Biochemist: The starting design is a nanobody against a HEPN domain-containing protein from Vibrionaceae.

Target: MTRSEIMKTAWNIAKEAAAKTGYKAKEFFSESLKMAWTMAKQEVKTIKERLVELGGKEYTAHNCNRVYLTLDQFNEITNLGYNLNEYRNKFYADLDDNRIYRKISKNGKSKIYHEFDLASWA

Nanobody: QVQLVESGGGMVQPGGSLRLSCAASGFKIRLYPLSWVRRAPGKGPEWVSTIGPINGYADYADSVKGRFTISRDNAKNTLYLQMNSLKPEDTALYYCAKLSPFPGGLFLYWGQGTQVTVSS

Backbone model:
Amino acid sequence: MTRSEIMKTAWNIAKEAAAKTGYKAKEFFSESLKMAWTMAKQEVKTIKERLVELGGKEYTAHNCNRVYLTLDQFNEITNLGYNLNEYRNKFYADLDDNRIYRKISKNGKSKIYHEFDLASWA
Amino acid sequence: QVQLVESGGGMVQPGGSLRLSCAASGFKIRLYPLSWVRRAPGKGPEWVSTIGPINGYADYADSVKGRFTISRDNAKNTLYLQMNSLKPEDTALYYCAKLSPFPGGLFLYWGQGTQVTVSS
């Protein structure tokens, strides 16, 4: 995180503390700044790293930047609860637009549906 | 839709133990870093501990290392803080917090908190 991002985070923390206590945000700023620095040290994984740790499989050939998901992994991320035939339905996250798609294939033809925005997962 | 509900606080004598719970809904706790933070009377928030997503490891503030243990139960979607060898300085309102990116930094979603009071 940049110094500017840390300062904004500190004010957000101080404002939340003020809202919960009735004290003024400025009274919490020094402690909130310490907390913001401490939290900036925490590892925040990228969307790709989190998908791979779940067991997603990277595919980066042919100008694709994707992570393929099982149905169980898809449902864990999206909470949509689909019960679909994985033989015909493939799920992938496209890391270029941060969206999860479902690809249905039949008789050499395919249809692709946008199922989930990973921005809401972050 | 994101909700965090802390429980398990109470009064305890110095040297005692408590286990705090944080029931999460609206997201899978396995997939996100989760933190305990605390706020003593008249003071701002203090970071206590963070557990990383999936196979992440725990990290602790120096003031609680060796005494507190953060853990999660993914099946129950619940975060825990085991607090041992409690001191009067640990008296605070304890919050469960979810870290989320936003433009320009991190934003914390907080629960309502659970009170821990350590006194004779």

How does it sit?

Structural biologist: Its CDR1 loop meets the target's Arg50, Glu76 and Trp121, while CDR2, CDR3 and several framework residues lie mostly against helices. Numbering is sequential along each chain, not by antibody convention. Every structure and binding outcome here is computed, not measured.

Biochemist: In the first round, R30L replaces an arginine salt-bridged to target Glu76. Should I expect it to boost binding?

Structural biologist: No, expect a decline. No reliable pose emerges, so blaming the missing charge is only a guess.

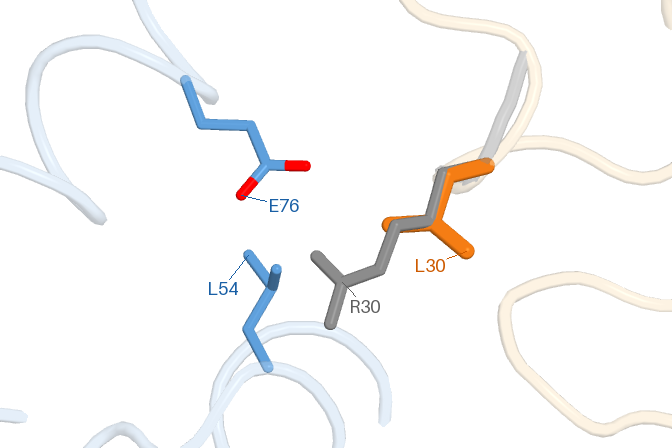
R30L overlaid on the earlier pose near target Leu54 and Glu76, with the old side chain gray, the new orange and target residues blue. Here and below, any dashes link polar atoms that lie close in one sampled model; the text counts only contacts that most of the models share.

Biochemist: Binder Leu31 rests against target Glu76 and Trp121, its backbone hydrogen-bonded to Arg50. True or false: L31K weakens binding.

Structural biologist: True, the prediction is weaker, and the pose uncertain. A charge may be unwelcome where leucine covered the tryptophan.

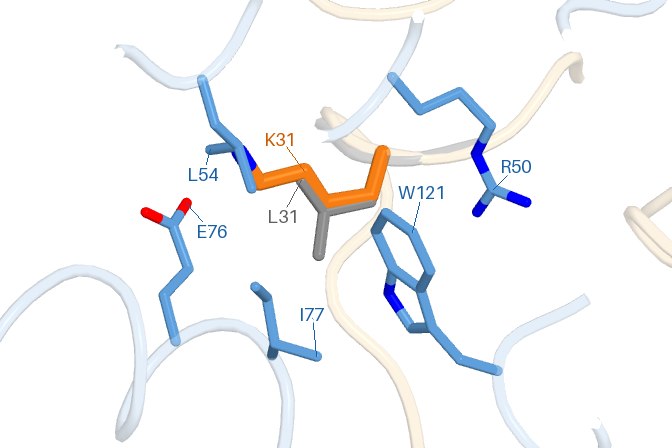
L31K overlaid on the earlier pose, with target Arg50, Glu76 and Trp121.

Biochemist: R30V+G105A removes that salt-bridging arginine and a glycine grazing target Glu5 and Thr9. Which way does affinity move?

Structural biologist: Predicted affinity stays about level, so the start remains the working design. In a shifted pose, Val30 meets target Glu53, Ala105 has no steady partner, and binder Lys28 takes up target Glu76. That may compensate for the lost bridge.

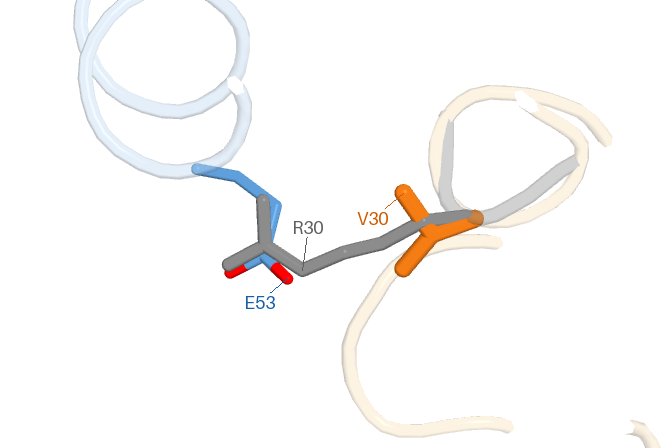
R30V beside target Glu53, with the old binder overlaid on the new pose.

Biochemist: L31A+L108V shortens the leucine on target Trp121 and another on target Ile13 and Met39. Where does it land relative to the working design?

Structural biologist: Below it in predicted binding, with no dependable pose. Lost hydrophobic packing is plausible, but either mutation could be responsible.

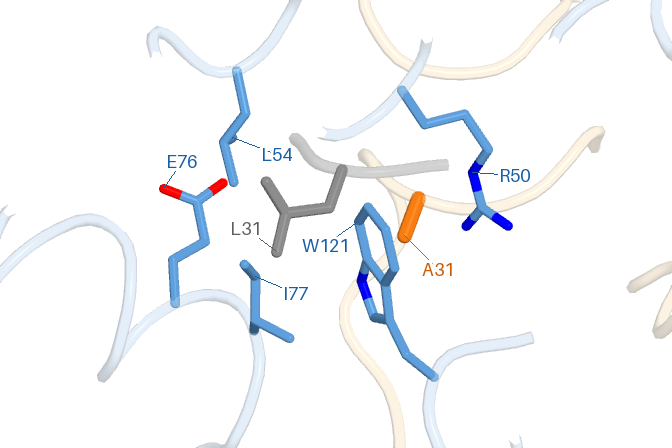
L31A with target Leu54, Ile77 and Trp121.

Biochemist: Binder Leu106 touches target Met1, and its backbone bonds to target Thr9. Should I expect a boost from L106G?

Structural biologist: Yes, a large one is predicted, and this becomes the working design. Gly106 only brushes target Asn12, but the binder resettles, bringing its Trp47 to target Glu31 and Lys34, and its Lys28 to Glu76. Less bulk or a freer backbone probably permits a better overall fit.

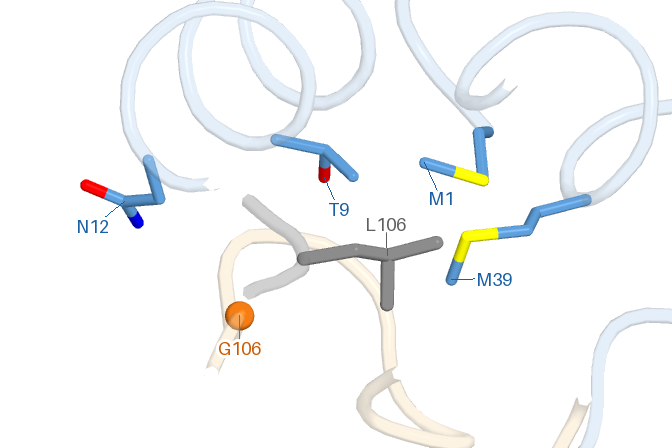
L106G with target Met1, Thr9, Asn12 and Met39.

Biochemist: Binder Pro33 hardly reaches target Met39. True or false: with P33Y, the nanobody binds less well.

Structural biologist: False; it is predicted to bind better, and the mutation is kept. Tyr33 lies against that methionine, whose flexible, sulfur-bearing chain likely suits an aromatic ring. Binder Leu31 also gains a backbone hydrogen bond to target Trp121.

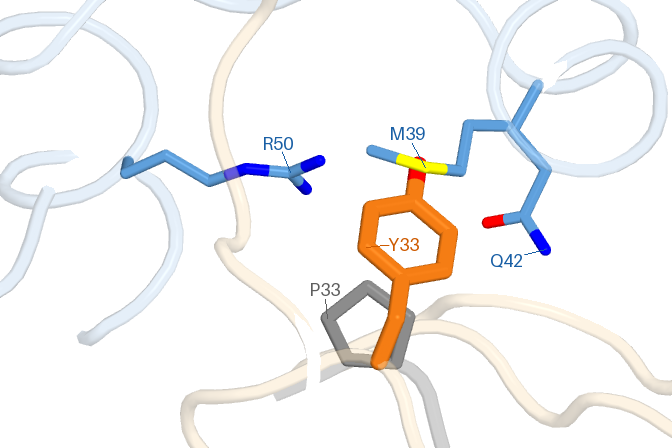
P33Y with target Met39, Gln42 and Arg50.

Biochemist: Next door, Tyr32 leans on target Trp121. Which direction does affinity take with Y32M?

Structural biologist: Downward, in the model. Met32 still meets the tryptophan, but despite gains elsewhere, hydrogen bonds to target Trp121 and Glu53 disappear. The ring may help position the loops.

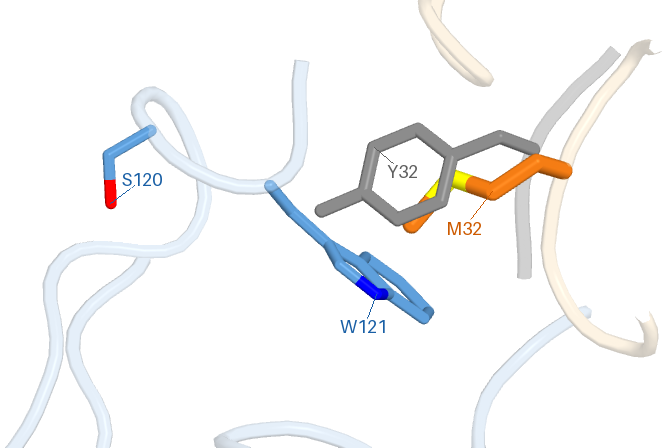
Y32M with target Ser120 and Trp121.

Biochemist: Binder Thr50 now sits against target Thr38. Where does T50N land?

Structural biologist: Below the working design, by prediction. Asn50 hydrogen-bonds to that threonine, which may not repay the lost packing and the cost of stripping water from an amide.

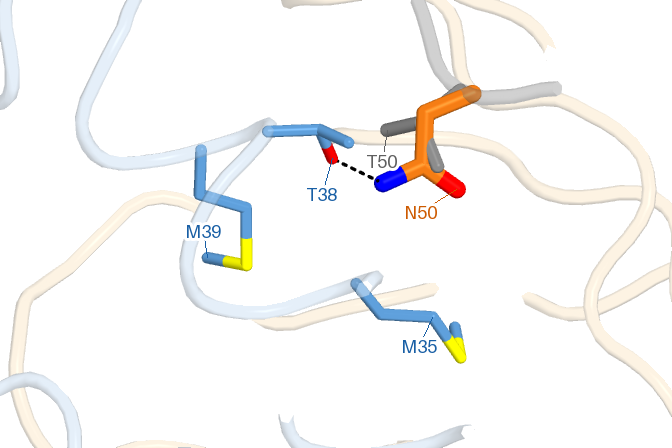
T50N with target Met35, Thr38 and Met39.

Biochemist: Binder Gly52 skims target Gln42. Should I expect G52D to help?

Structural biologist: No, expect a steep decline. The pose is unresolved; perhaps there is no room for a charged side chain, or the loop needs glycine's flexibility.

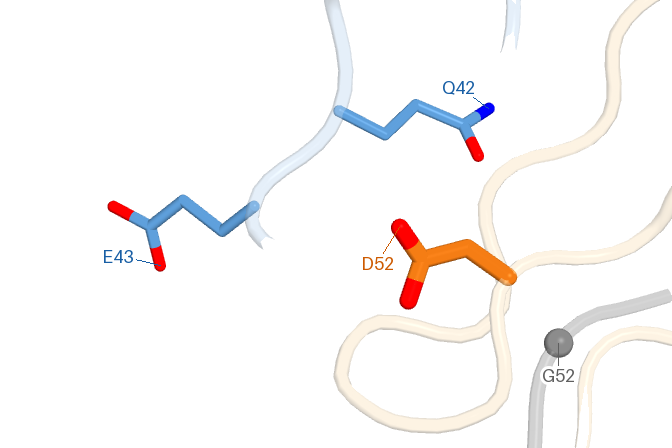
G52D with target Gln42 and Glu43.

Biochemist: Binder Ser100 lightly touches target Met39 and Ala122. True or false: S100R binds less well than the working design.

Structural biologist: True, as modelled. Arginine engages them no more closely, while binder Leu31, Asn55 and Phe102 each lose a contact, suggesting its bulk disturbs the loops.

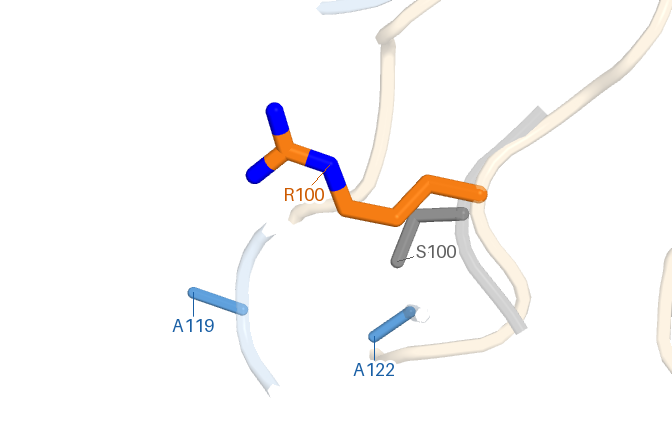
S100R with target Ala119 and Ala122.

Biochemist: S100F+G105N changes that serine and the glycine now grazing target Thr9 and Asn12. Which way does affinity go?

Structural biologist: Downward, the prediction says. Phe100 reaches target Trp121 and Asn105 stays peripheral, but binder Phe102 loses target Thr46 and Ala122. That may be a poor trade, though neither mutation is isolated.

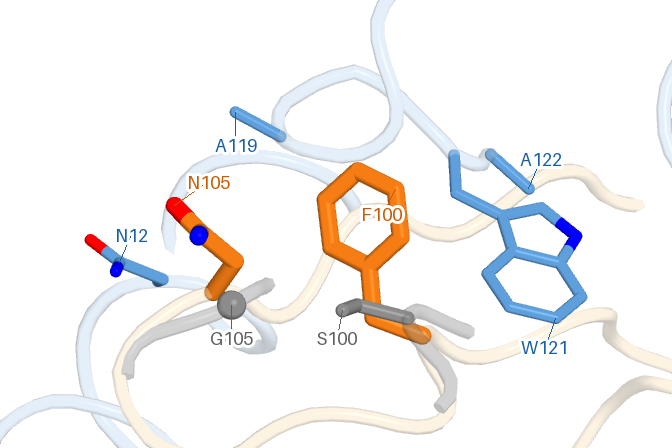
S100F+G105N with target Asn12, Ala119, Trp121 and Ala122.

Biochemist: Binder Pro53 has only glancing contact with target Gln42 and Arg50. Where does P53S land?

Structural biologist: Far below the working design in predicted binding. Ser53 hydrogen-bonds to that arginine, but binder Leu31 loses target Ile77 and its bond to Trp121. Proline's rigidity may matter more than the added bond.

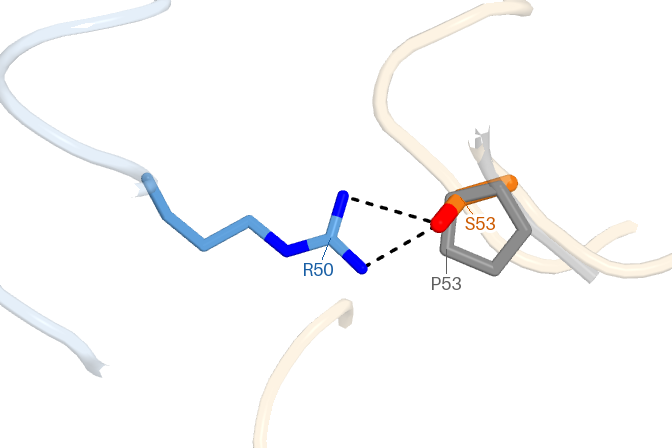
P53S beside target Arg50, with the old binder overlaid on the new pose.

Biochemist: Back to binder Ser100, at the edge of target Met39 and Ala122. Should I expect a boost from S100W?

Structural biologist: No, expect a large drop. Tryptophan still only grazes them, and binder Leu99 and Phe107 lose target Ile13 and Ala17, respectively. All the bulky replacements so far suggest this position prefers something small.

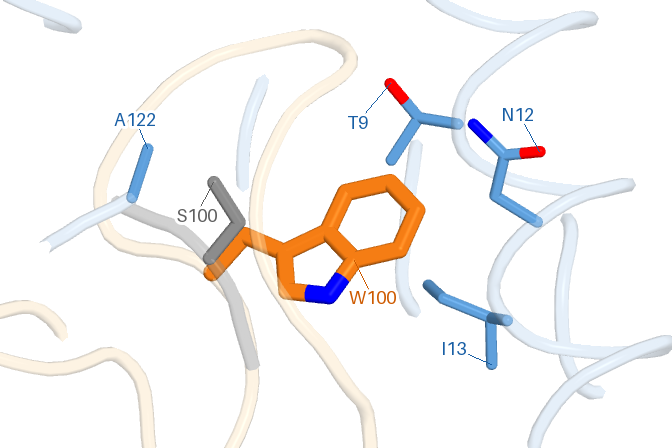
S100W with target Thr9, Asn12, Ile13 and Ala122.

Biochemist: Binder Asn55 hydrogen-bonds to target Glu53, and Leu99 nestles against target Ile13 and Met35. True or false: N55E+L99Y weakens binding.

Structural biologist: True, and sharply, according to the prediction. Without a trustworthy pose, repulsion between glutamates and crowding by tyrosine both remain possible.

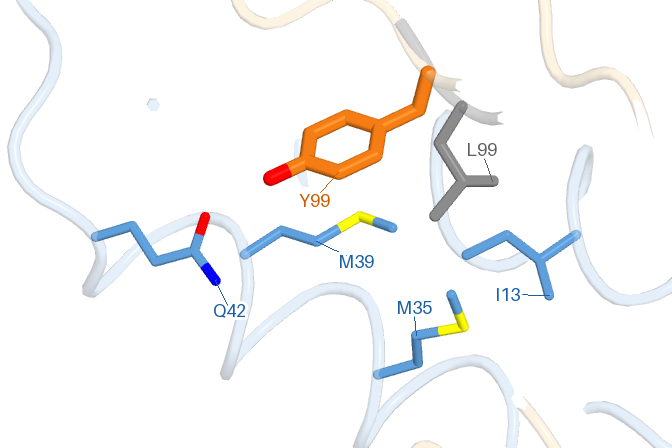
L99Y with target Ile13, Met35, Met39 and Gln42.

Biochemist: G105E+F107R replaces the glycine near target Thr9 and Asn12, and a phenylalanine covering target Ile13, Glu16 and Ala17. Which direction does affinity move?

Structural biologist: Upward in the model, so both join the working design. Neither new side chain makes much contact, but binder Ser100 gains target Ala122, and Leu108 gains target Glu16. Arginine may suit that acidic neighbour, though no salt bridge appears and the credit cannot be divided.

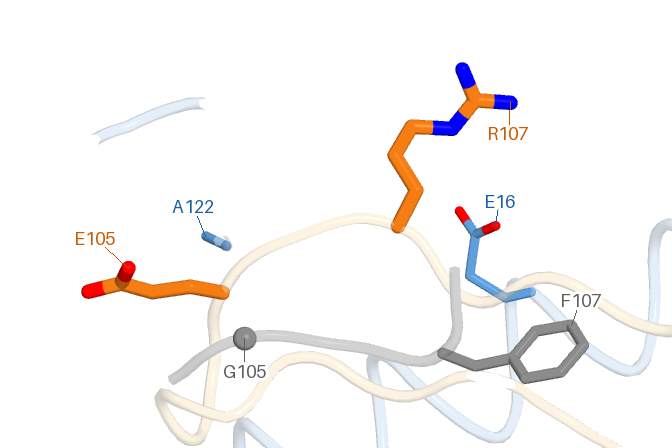
G105E+F107R near target Glu16 and Ala122, with the old binder overlaid on the new pose.

Biochemist: Binder Leu31 now sits among target Leu54, Glu76, Ile77 and Trp121, with Tyr33 on target Met39. Where does L31N+Y33I land?

Structural biologist: Far below the working design, as computed. Ile33 keeps the methionine, while Asn31 hydrogen-bonds to target Arg50 and Glu76 but abandons Leu54 and Ile77. A polar residue probably suits that greasy patch poorly, although losing the ring may also count.

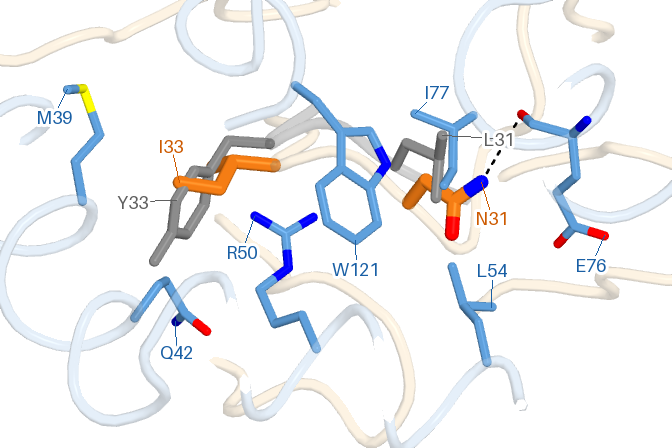
L31N+Y33I with target Met39, Leu54, Ile77 and Trp121.

Biochemist: The backbone of binder Gly106 now bonds to target Asn12. Should I expect G106L to boost binding?

Structural biologist: No, expect a decline. Leucine contacts target Thr9, Asn12 and Ile13, but that backbone bond goes, as does the one from binder Gly104 to target Thr9. Glycine apparently lets the loop's backbone approach the helix.

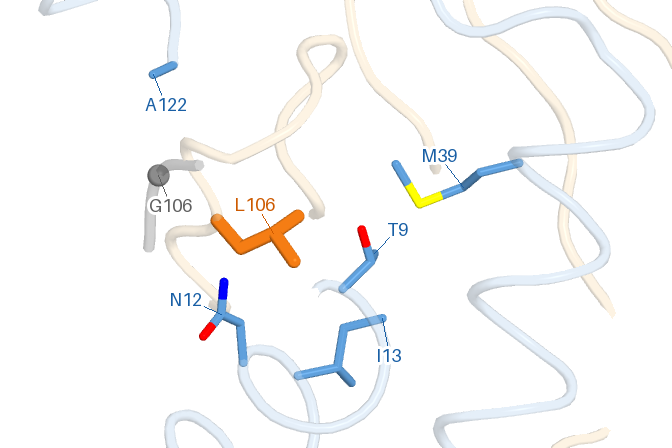
G106L with target Thr9, Asn12 and Ile13.

Biochemist: Which design comes out best?

Structural biologist: The one carrying P33Y+G105E+L106G+F107R, predicted to bind far better than the start, with a confidently modelled interface.

Its sequence: QVQLVESGGGMVQPGGSLRLSCAASGFKIRLYYLSWVRRAPGKGPEWVSTIGPINGYADYADSVKGRFTISRDNAKNTLYLQMNSLKPEDTALYYCAKLSPFPGEGRLYWGQGTQVTVSS

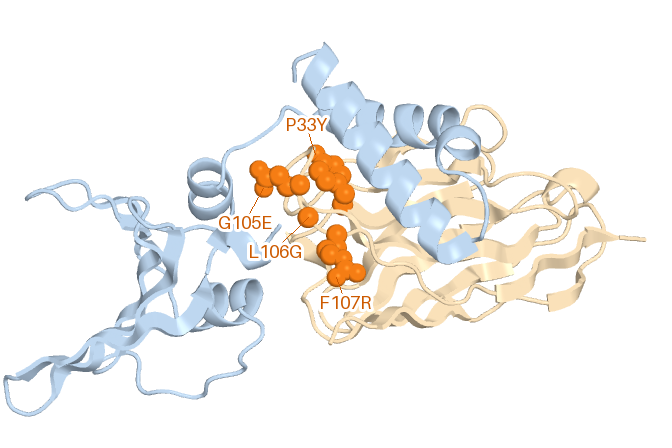
The final complex, with the target pale blue, the binder pale orange and the side chains changed from the start as orange spheres.

Biochemist: So what does this target want from a binder?

Structural biologist: The predictions favor hydrophobic and aromatic side chains on its nonpolar patches: binder Leu31 against target Leu54, Ile77 and Trp121, binder Tyr32 and Phe102 on that same tryptophan, and Tyr33 on target Met39. Binder Leu99 and Leu108 cover target Ile13, while framework Trp47 and Trp110, never varied, extend the interface. Binder Arg30 and Asn55 supply polar partners for target Glu76 and Glu53.

They also favor binder residues that seem to shape the loops: glycine at 52 and 106, proline at 53 and a small serine at 100. Glu105 and Arg107 are favored as a pair. Avoid bulk at binder positions 100 and 106, aspartate at 52 and polar side chains at 31, and be wary of any new hydrogen bond that costs existing packing.